Engineer: The target is an ABM domain-containing protein from Bacillales.

Target sequence: MIIIHAFLKVEPIHRNEFLEQAKKVTMPSQEEEGNISYQFFEDPEQPNEFVFIEKWKDQAAITYHEQTSHFKTFVSNVPGLLREPLHVELFEAAARQ

Starting nanobody: EVQLVESGGGVVQPGGSLRLSCAASGSISNIIYMYWYRQAAGIERELIATISLLGFTEYVDSVKGRFTISRDNSENTMYLQMNSLRAEDTGLYYCAADSNGDPDNPDYWGQGTLVTVSS

Analyst: All structures and binding outcomes discussed here are computed predictions, not measurements.

Engineer: The first mutant has two swaps in the binder, Tyr33Thr in CDR1 and Gly55Arg in CDR2. Tyr33 hydrogen-bonds to the target's Glu66 and Gln67, while Gly55 grazes its Leu90. What happens?

Analyst: It ranks worse, so the starting design remains the running best. The mutant cannot be placed reliably on the target. Threonine may be too short to replace tyrosine, or arginine may crowd its neighbours.

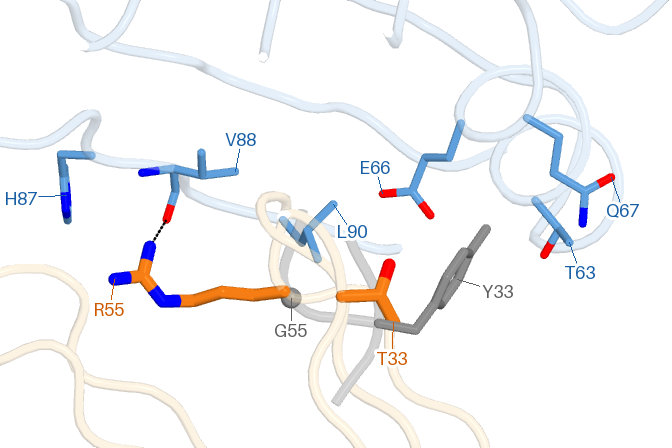
Tyr33Thr and Gly55Arg near target Glu66, Gln67 and Leu90, with old side chains gray, new ones orange and target residues blue. Throughout, dashed lines are the polar contacts of just the one model drawn; the description keeps to bonds found in a majority of the models.

Engineer: What about Tyr33Ser with Leu53Arg? Tyr33 has those same bonds, and Leu53 in CDR2 rests against target Phe71 and Val75.

Analyst: This is a far poorer predicted binder than the running best, and its position is uncertain. A charge against two hydrophobic residues is plausibly costly, though losing the tyrosine ring could also matter.

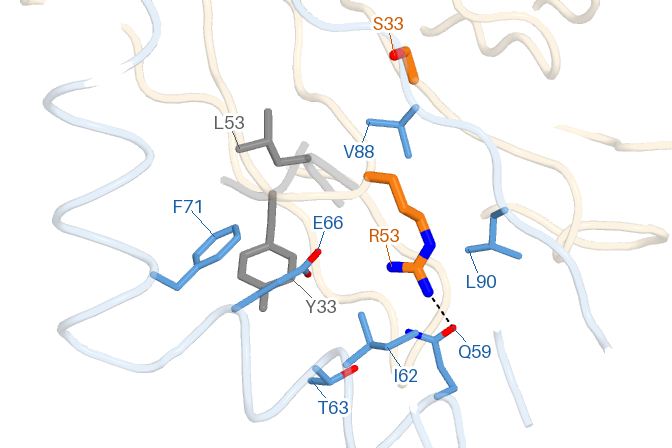
Tyr33Ser and Leu53Arg with target Thr63, Glu66 and Phe71.

Engineer: In CDR1, Ile32 lies against target Phe71 and Lys72. How does Ile32Trp fare?

Analyst: It is expected to hurt. No dependable binding arrangement emerges, perhaps because the bulky indole does not fit where isoleucine sits.

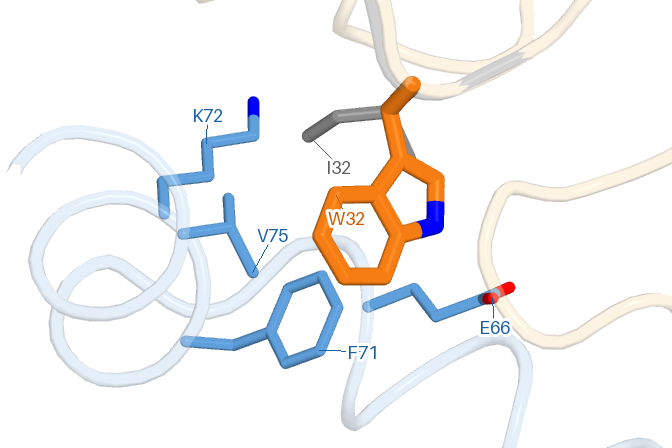
Ile32Trp laid onto the earlier design's pose, beside target Phe71, Lys72 and Val75.

Engineer: Asn100 in CDR3 hydrogen-bonds to target Lys72. What does Asn100Asp do?

Analyst: The swap is predicted to be neutral and is not kept. Aspartate forms a salt bridge with that lysine, but the cost of pulling water away from the charges may cancel the added attraction.

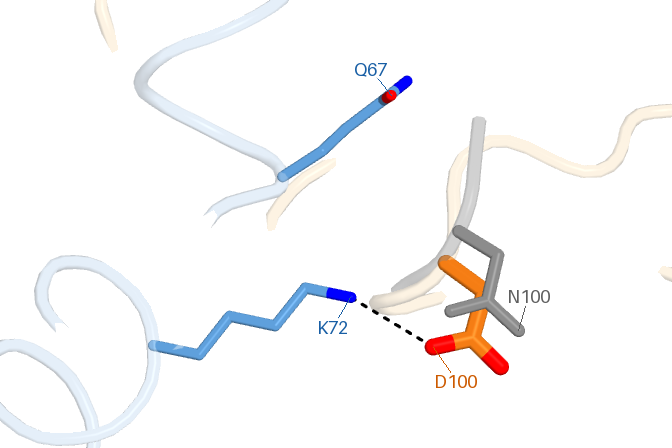
Asn100Asp with target Gln67 and Lys72.

Engineer: And Leu53Phe, where the binder's leucine meets target Phe71 and Val75?

Analyst: That is predicted to be beneficial, and it becomes the running best. Phe53 keeps both contacts, reaches target Leu86 and makes a backbone hydrogen bond to target Glu66. A larger, flat ring probably covers this hydrophobic patch more fully.

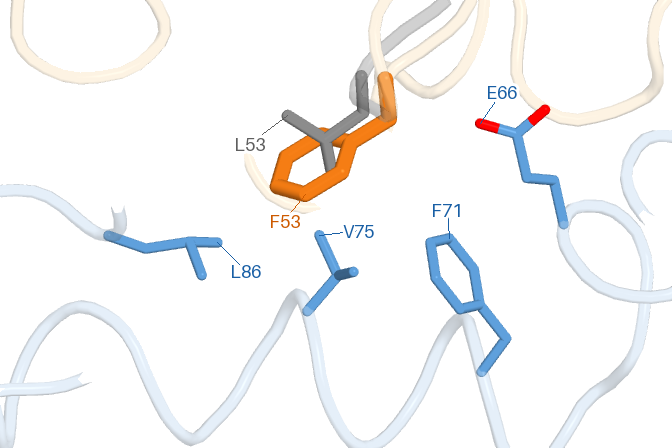
Leu53Phe among target Glu66, Phe71, Val75 and Leu86.

Engineer: With Phe53 carried forward, consider Asn100Trp and Gly101Tyr in CDR3. Asn100 now hydrogen-bonds to target Lys72 and has a backbone bond to target Gln67, which Gly101 only brushes.

Analyst: The predicted effect is negative. Both new rings lean on target Gln67, and the tryptophan also meets Lys72, but the hydrogen bonds are gone. Aromatic bulk seems a poor substitute for them on this polar surface, though neither swap is seen alone.

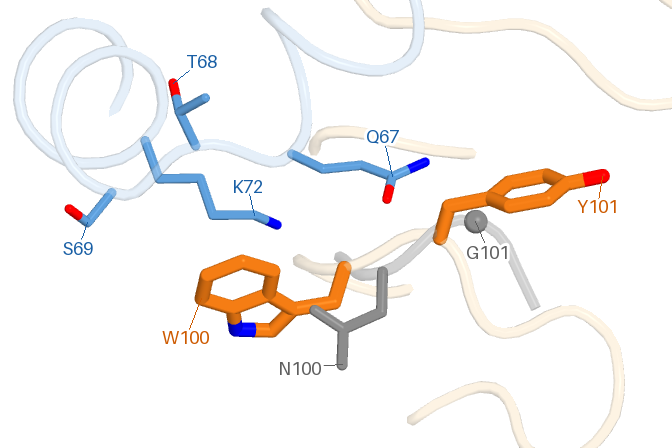
Asn100Trp and Gly101Tyr near target Gln67, Thr68, Ser69 and Lys72.

Engineer: Next is Leu54Trp with Asn100Met. Leu54 in CDR2 nestles among target Glu66, Phe71 and Val88, with a backbone bond to Glu66. The binder's Asn100 bonds to target Gln67 and Lys72.

Analyst: The pair ranks far worse, without a trustworthy placement. Tryptophan may overfill the leucine's space, and methionine lacks asparagine's hydrogen-bonding amide. Either could be responsible.

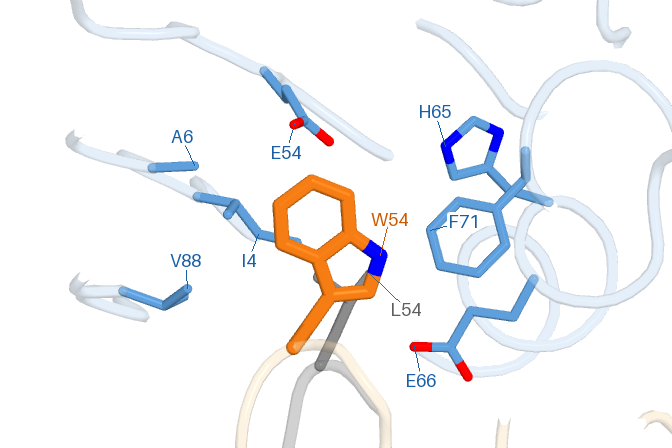
Leu54Trp with target Ile4, Glu66, Phe71 and Val88.

Engineer: What if that leucine, against target Glu66, Phe71 and Val88, changes alone through Leu54Tyr?

Analyst: It ranks about level with the running best, so leucine stays. Tyrosine preserves those contacts, adds target Ile4 and Ile62, and hydrogen-bonds to the target's Glu54. There appears to be room for a single ring, but burying its hydroxyl may offset the extra contact.

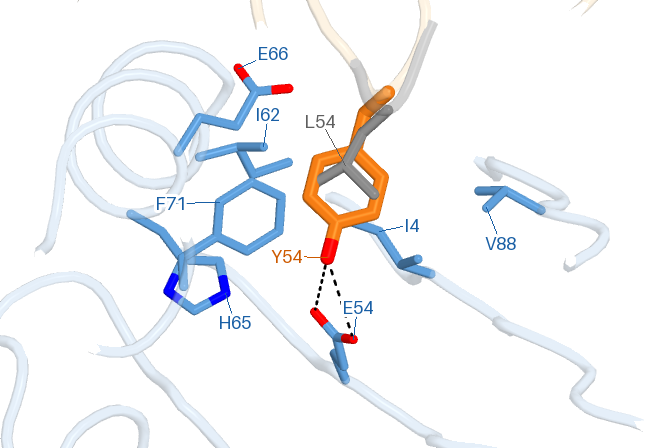
Leu54Tyr among target Ile4, Glu54, Ile62, Glu66, Phe71 and Val88.

Engineer: How about Ser29Leu with Ser52His? Ser29 in CDR1 skims target Val75 and Ser76, and Ser52 in CDR2 hydrogen-bonds to target Glu66.

Analyst: Together they are predicted to be strongly deleterious. The modelled complex is too uncertain to show new contacts. Histidine may not fit where a small hydroxyl meets the glutamate, although the leucine could contribute too.

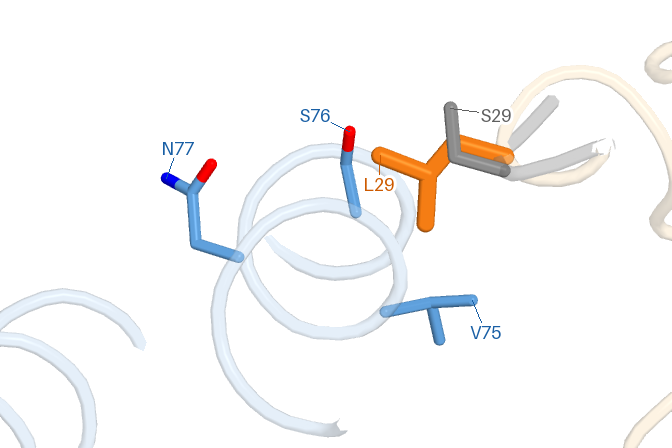
Ser29Leu laid onto the earlier design's pose, near target Val75, Ser76 and Asn77.

Engineer: And Ser52Lys alone, replacing the serine that bonds to target Glu66?

Analyst: It ranks far worse, with no reliable fit to the target. Lysine beside glutamate sounds attractive, but this site probably needs a short hydrogen-bond donor more than an opposite charge. That would also fit the histidine result.

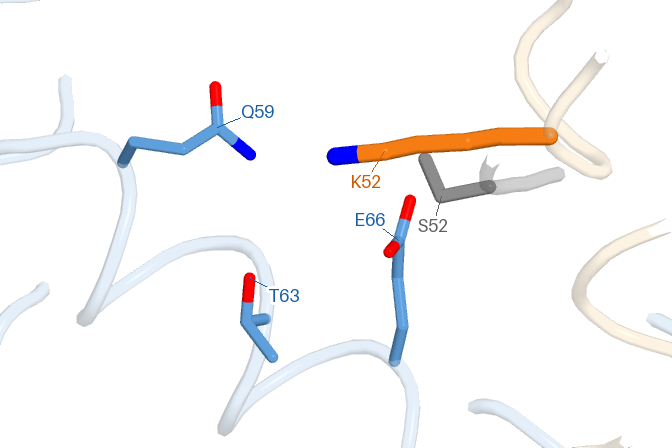
Ser52Lys with target Gln59, Thr63 and Glu66.

Engineer: Take Phe53Asp with Leu54Val. Both binder residues have backbone bonds to target Glu66. The phenylalanine covers target Phe71, Val75 and Leu86, and the leucine meets Glu66, Phe71 and Val88.

Analyst: Expect this mutant to hurt greatly. Its contacts cannot be read with confidence. Aspartate would bring a negative charge to a hydrophobic patch near a glutamate, while the shorter valine may leave a gap.

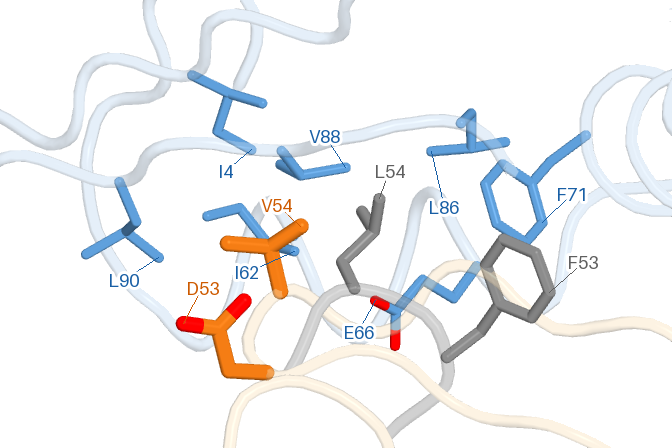
Phe53Asp and Leu54Val with target Glu66, Phe71, Leu86 and Val88.

Engineer: What about Asn30Gly with Tyr33Phe in CDR1? Asn30 has no consistent target contact. In the running best, Tyr33 hydrogen-bonds to the backbone of target Thr63 and rests on target Gln67.

Analyst: This is a far better predicted binder, and both swaps join Phe53 in the running best. Phe33 lies against target Thr63, Glu66 and Gln67. Gly30 still has no regular partner, but the binder's Ile28 now reaches target Val75. Removing the hydroxyl may let the ring settle, and glycine may let the loop bend differently. The credit cannot be divided between them.

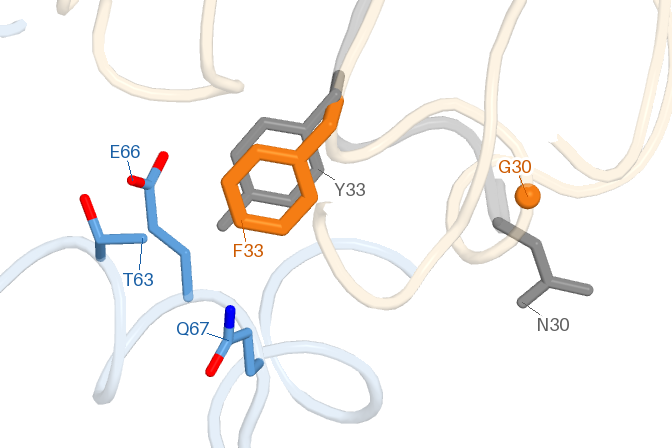
Asn30Gly and Tyr33Phe with target Thr63, Glu66 and Gln67.

Engineer: On that background, what does Phe53Leu do? The binder's Phe53 touches target Phe71 and Val75 and has its backbone bond to Glu66.

Analyst: The predicted effect is strongly negative. Leucine keeps the same partners, while binder Ile28 loses target Val75 and binder Phe56 gains target Ile4. These small shifts hardly explain so large a drop, but both comparisons with leucine favor phenylalanine here.

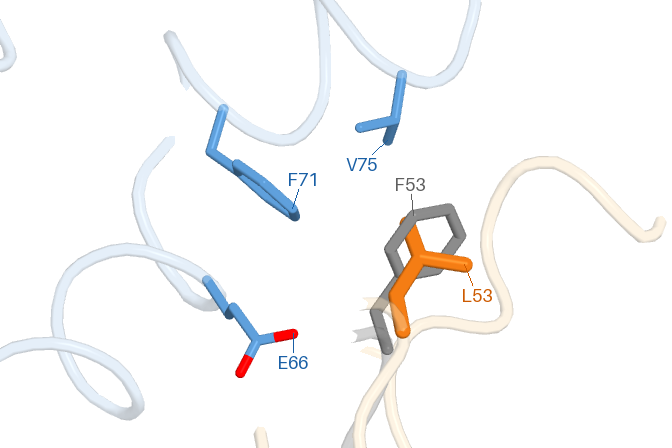
Phe53Leu beside target Glu66, Phe71 and Val75.

Engineer: Next, Phe56Gly and Glu58Leu in CDR2. Phe56 spans target Ile2, Gln59, Ile62 and Leu90, while Glu58 only just reaches that glutamine.

Analyst: The mutant ranks worse. Gly56 has only slight contact with target Gln59, and Leu58 has no stable partner. Binder Phe53 and Leu54 pick up target Leu86 and Ile62 respectively, while Ile28 leaves target Val75. Losing the ring's hydrophobic coverage is a plausible cause, though it is not isolated.

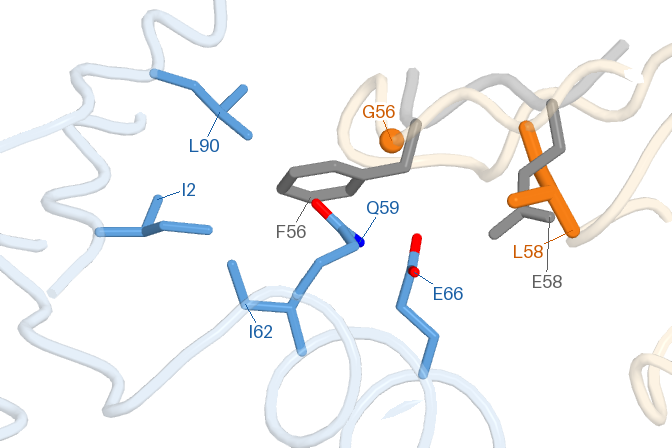
Phe56Gly and Glu58Leu with target Ile2, Gln59, Ile62 and Leu90.

Engineer: And Phe56Ile alone, at that same patch of target Ile2, Gln59, Ile62 and Leu90?

Analyst: The predicted effect is neutral, and Phe56 stays. Isoleucine retains target Gln59 and Ile62, and binder Phe53 gains target Leu86. A substantial hydrophobic side chain seems sufficient here, even without a ring.

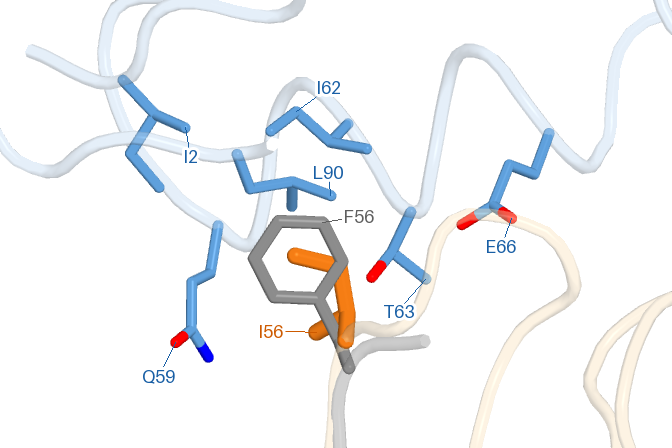
Phe56Ile near target Ile2, Gln59, Ile62 and Leu90.

Engineer: What of Phe33Thr with Phe56Ser? The first ring lies on target Thr63, Glu66 and Gln67, and the second on the patch around target Ile62.

Analyst: That makes a much poorer predicted binder. Thr33 has no lasting contact, and Ser56 keeps only target Gln59, adding a hydrogen bond. Binder Ile28 and Ile32 lose target Val75 and Glu66 respectively, although CDR2 gains target Leu86 and Ile62. Two small polar residues probably cannot cover the surface the rings did.

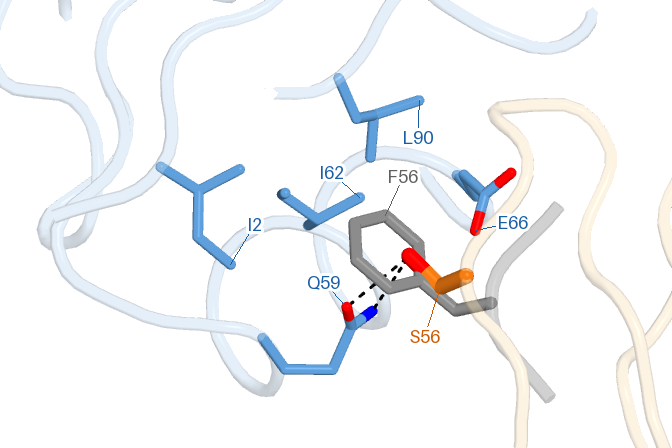
Phe56Ser with target Ile2, Gln59, Ile62 and Leu90.

Engineer: Consider Ile28Thr with Leu54Ser. Ile28 in CDR1 touches target Val75, and Leu54 sits among target Glu66, Phe71 and Val88.

Analyst: They are predicted to be highly deleterious. Thr28 loses its hold on the valine. Ser54 keeps the backbone bond to target Glu66 and adds another hydrogen bond to it, but gives up the hydrophobic contacts. Binder Ile32 also loses target Lys72. The new bond apparently cannot repay the combined loss of packing.

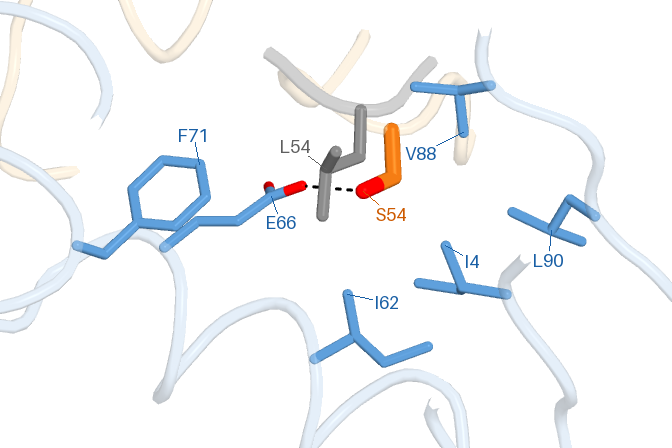
Leu54Ser among target Glu66, Phe71 and Val88.

Engineer: How do Phe33Tyr and Ser99Pro fare? Binder Phe33 rests on target Thr63, Glu66 and Gln67, and Ser99 in CDR3 has a backbone hydrogen bond to target Lys72.

Analyst: They rank far worse than the running best. Tyrosine only grazes those partners, and proline has no persistent contact. Binder Ile28, Ile32 and Asn100 lose their links to target Val75, Glu66 and Gln67 respectively, while Phe53 gains target Leu86. The hydroxyl may displace the ring, or proline may distort CDR3. This fits a preference for Phe33 without proving it.

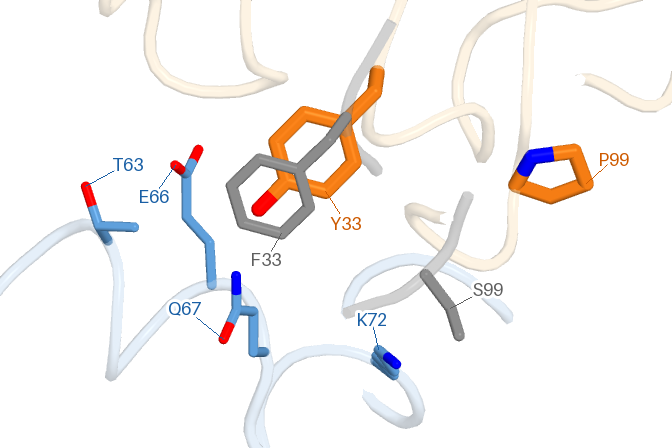
Phe33Tyr and Ser99Pro with target Thr63, Glu66, Gln67 and Lys72.

Engineer: Which design is best overall?

Analyst: The one carrying Asn30Gly, Tyr33Phe and Leu53Phe. It ranks far better than the start, and its interface is predicted with confidence.

Final sequence: EVQLVESGGGVVQPGGSLRLSCAASGSISGIIFMYWYRQAAGIERELIATISFLGFTEYVDSVKGRFTISRDNSENTMYLQMNSLRAEDTGLYYCAADSNGDPDNPDYWGQGTLVTVSS

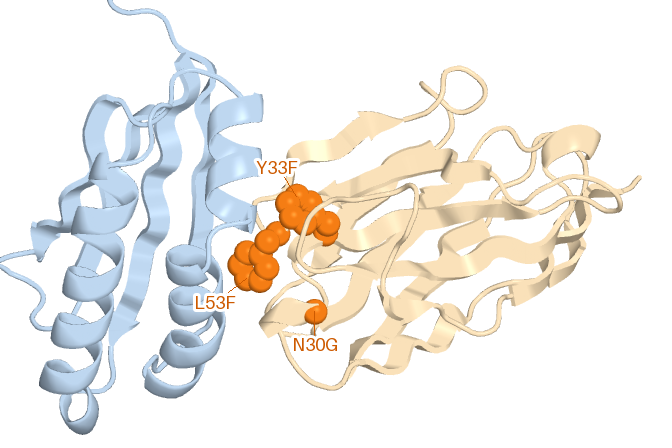
The whole final complex, with the target pale blue, the binder pale orange and the side chains that differ from the start as orange spheres.

Engineer: What does this target want from a binder?

Analyst: The predictions favor hydrophobic side chains arranged around hydrogen bonds to target Glu66. In CDR2, that means a small serine at 52, phenylalanine at 53 against target Phe71 and Val75, leucine or tyrosine at 54 toward target Val88, and phenylalanine or isoleucine at 56 over target Gln59 and Ile62.

In CDR1, they favor keeping isoleucines at 28 and 32, with Gly30 and Phe33 supported as a pair. CDR3 meets the polar target residues Gln67 and Lys72, where Ser99 makes a backbone bond and either asparagine or aspartate suits binder position 100.

They disfavor tryptophan at 32, lysine at 52 and a return to leucine at 53. With less certainty, because the swaps come in pairs, they also argue against charge at 53, small polar residues at 33, 54 or 56, tryptophan at 54, and proline at 99 or large rings at 100 and 101. An extra hydrogen bond or salt bridge does not by itself make a better predicted binder, and close fit appears to matter more.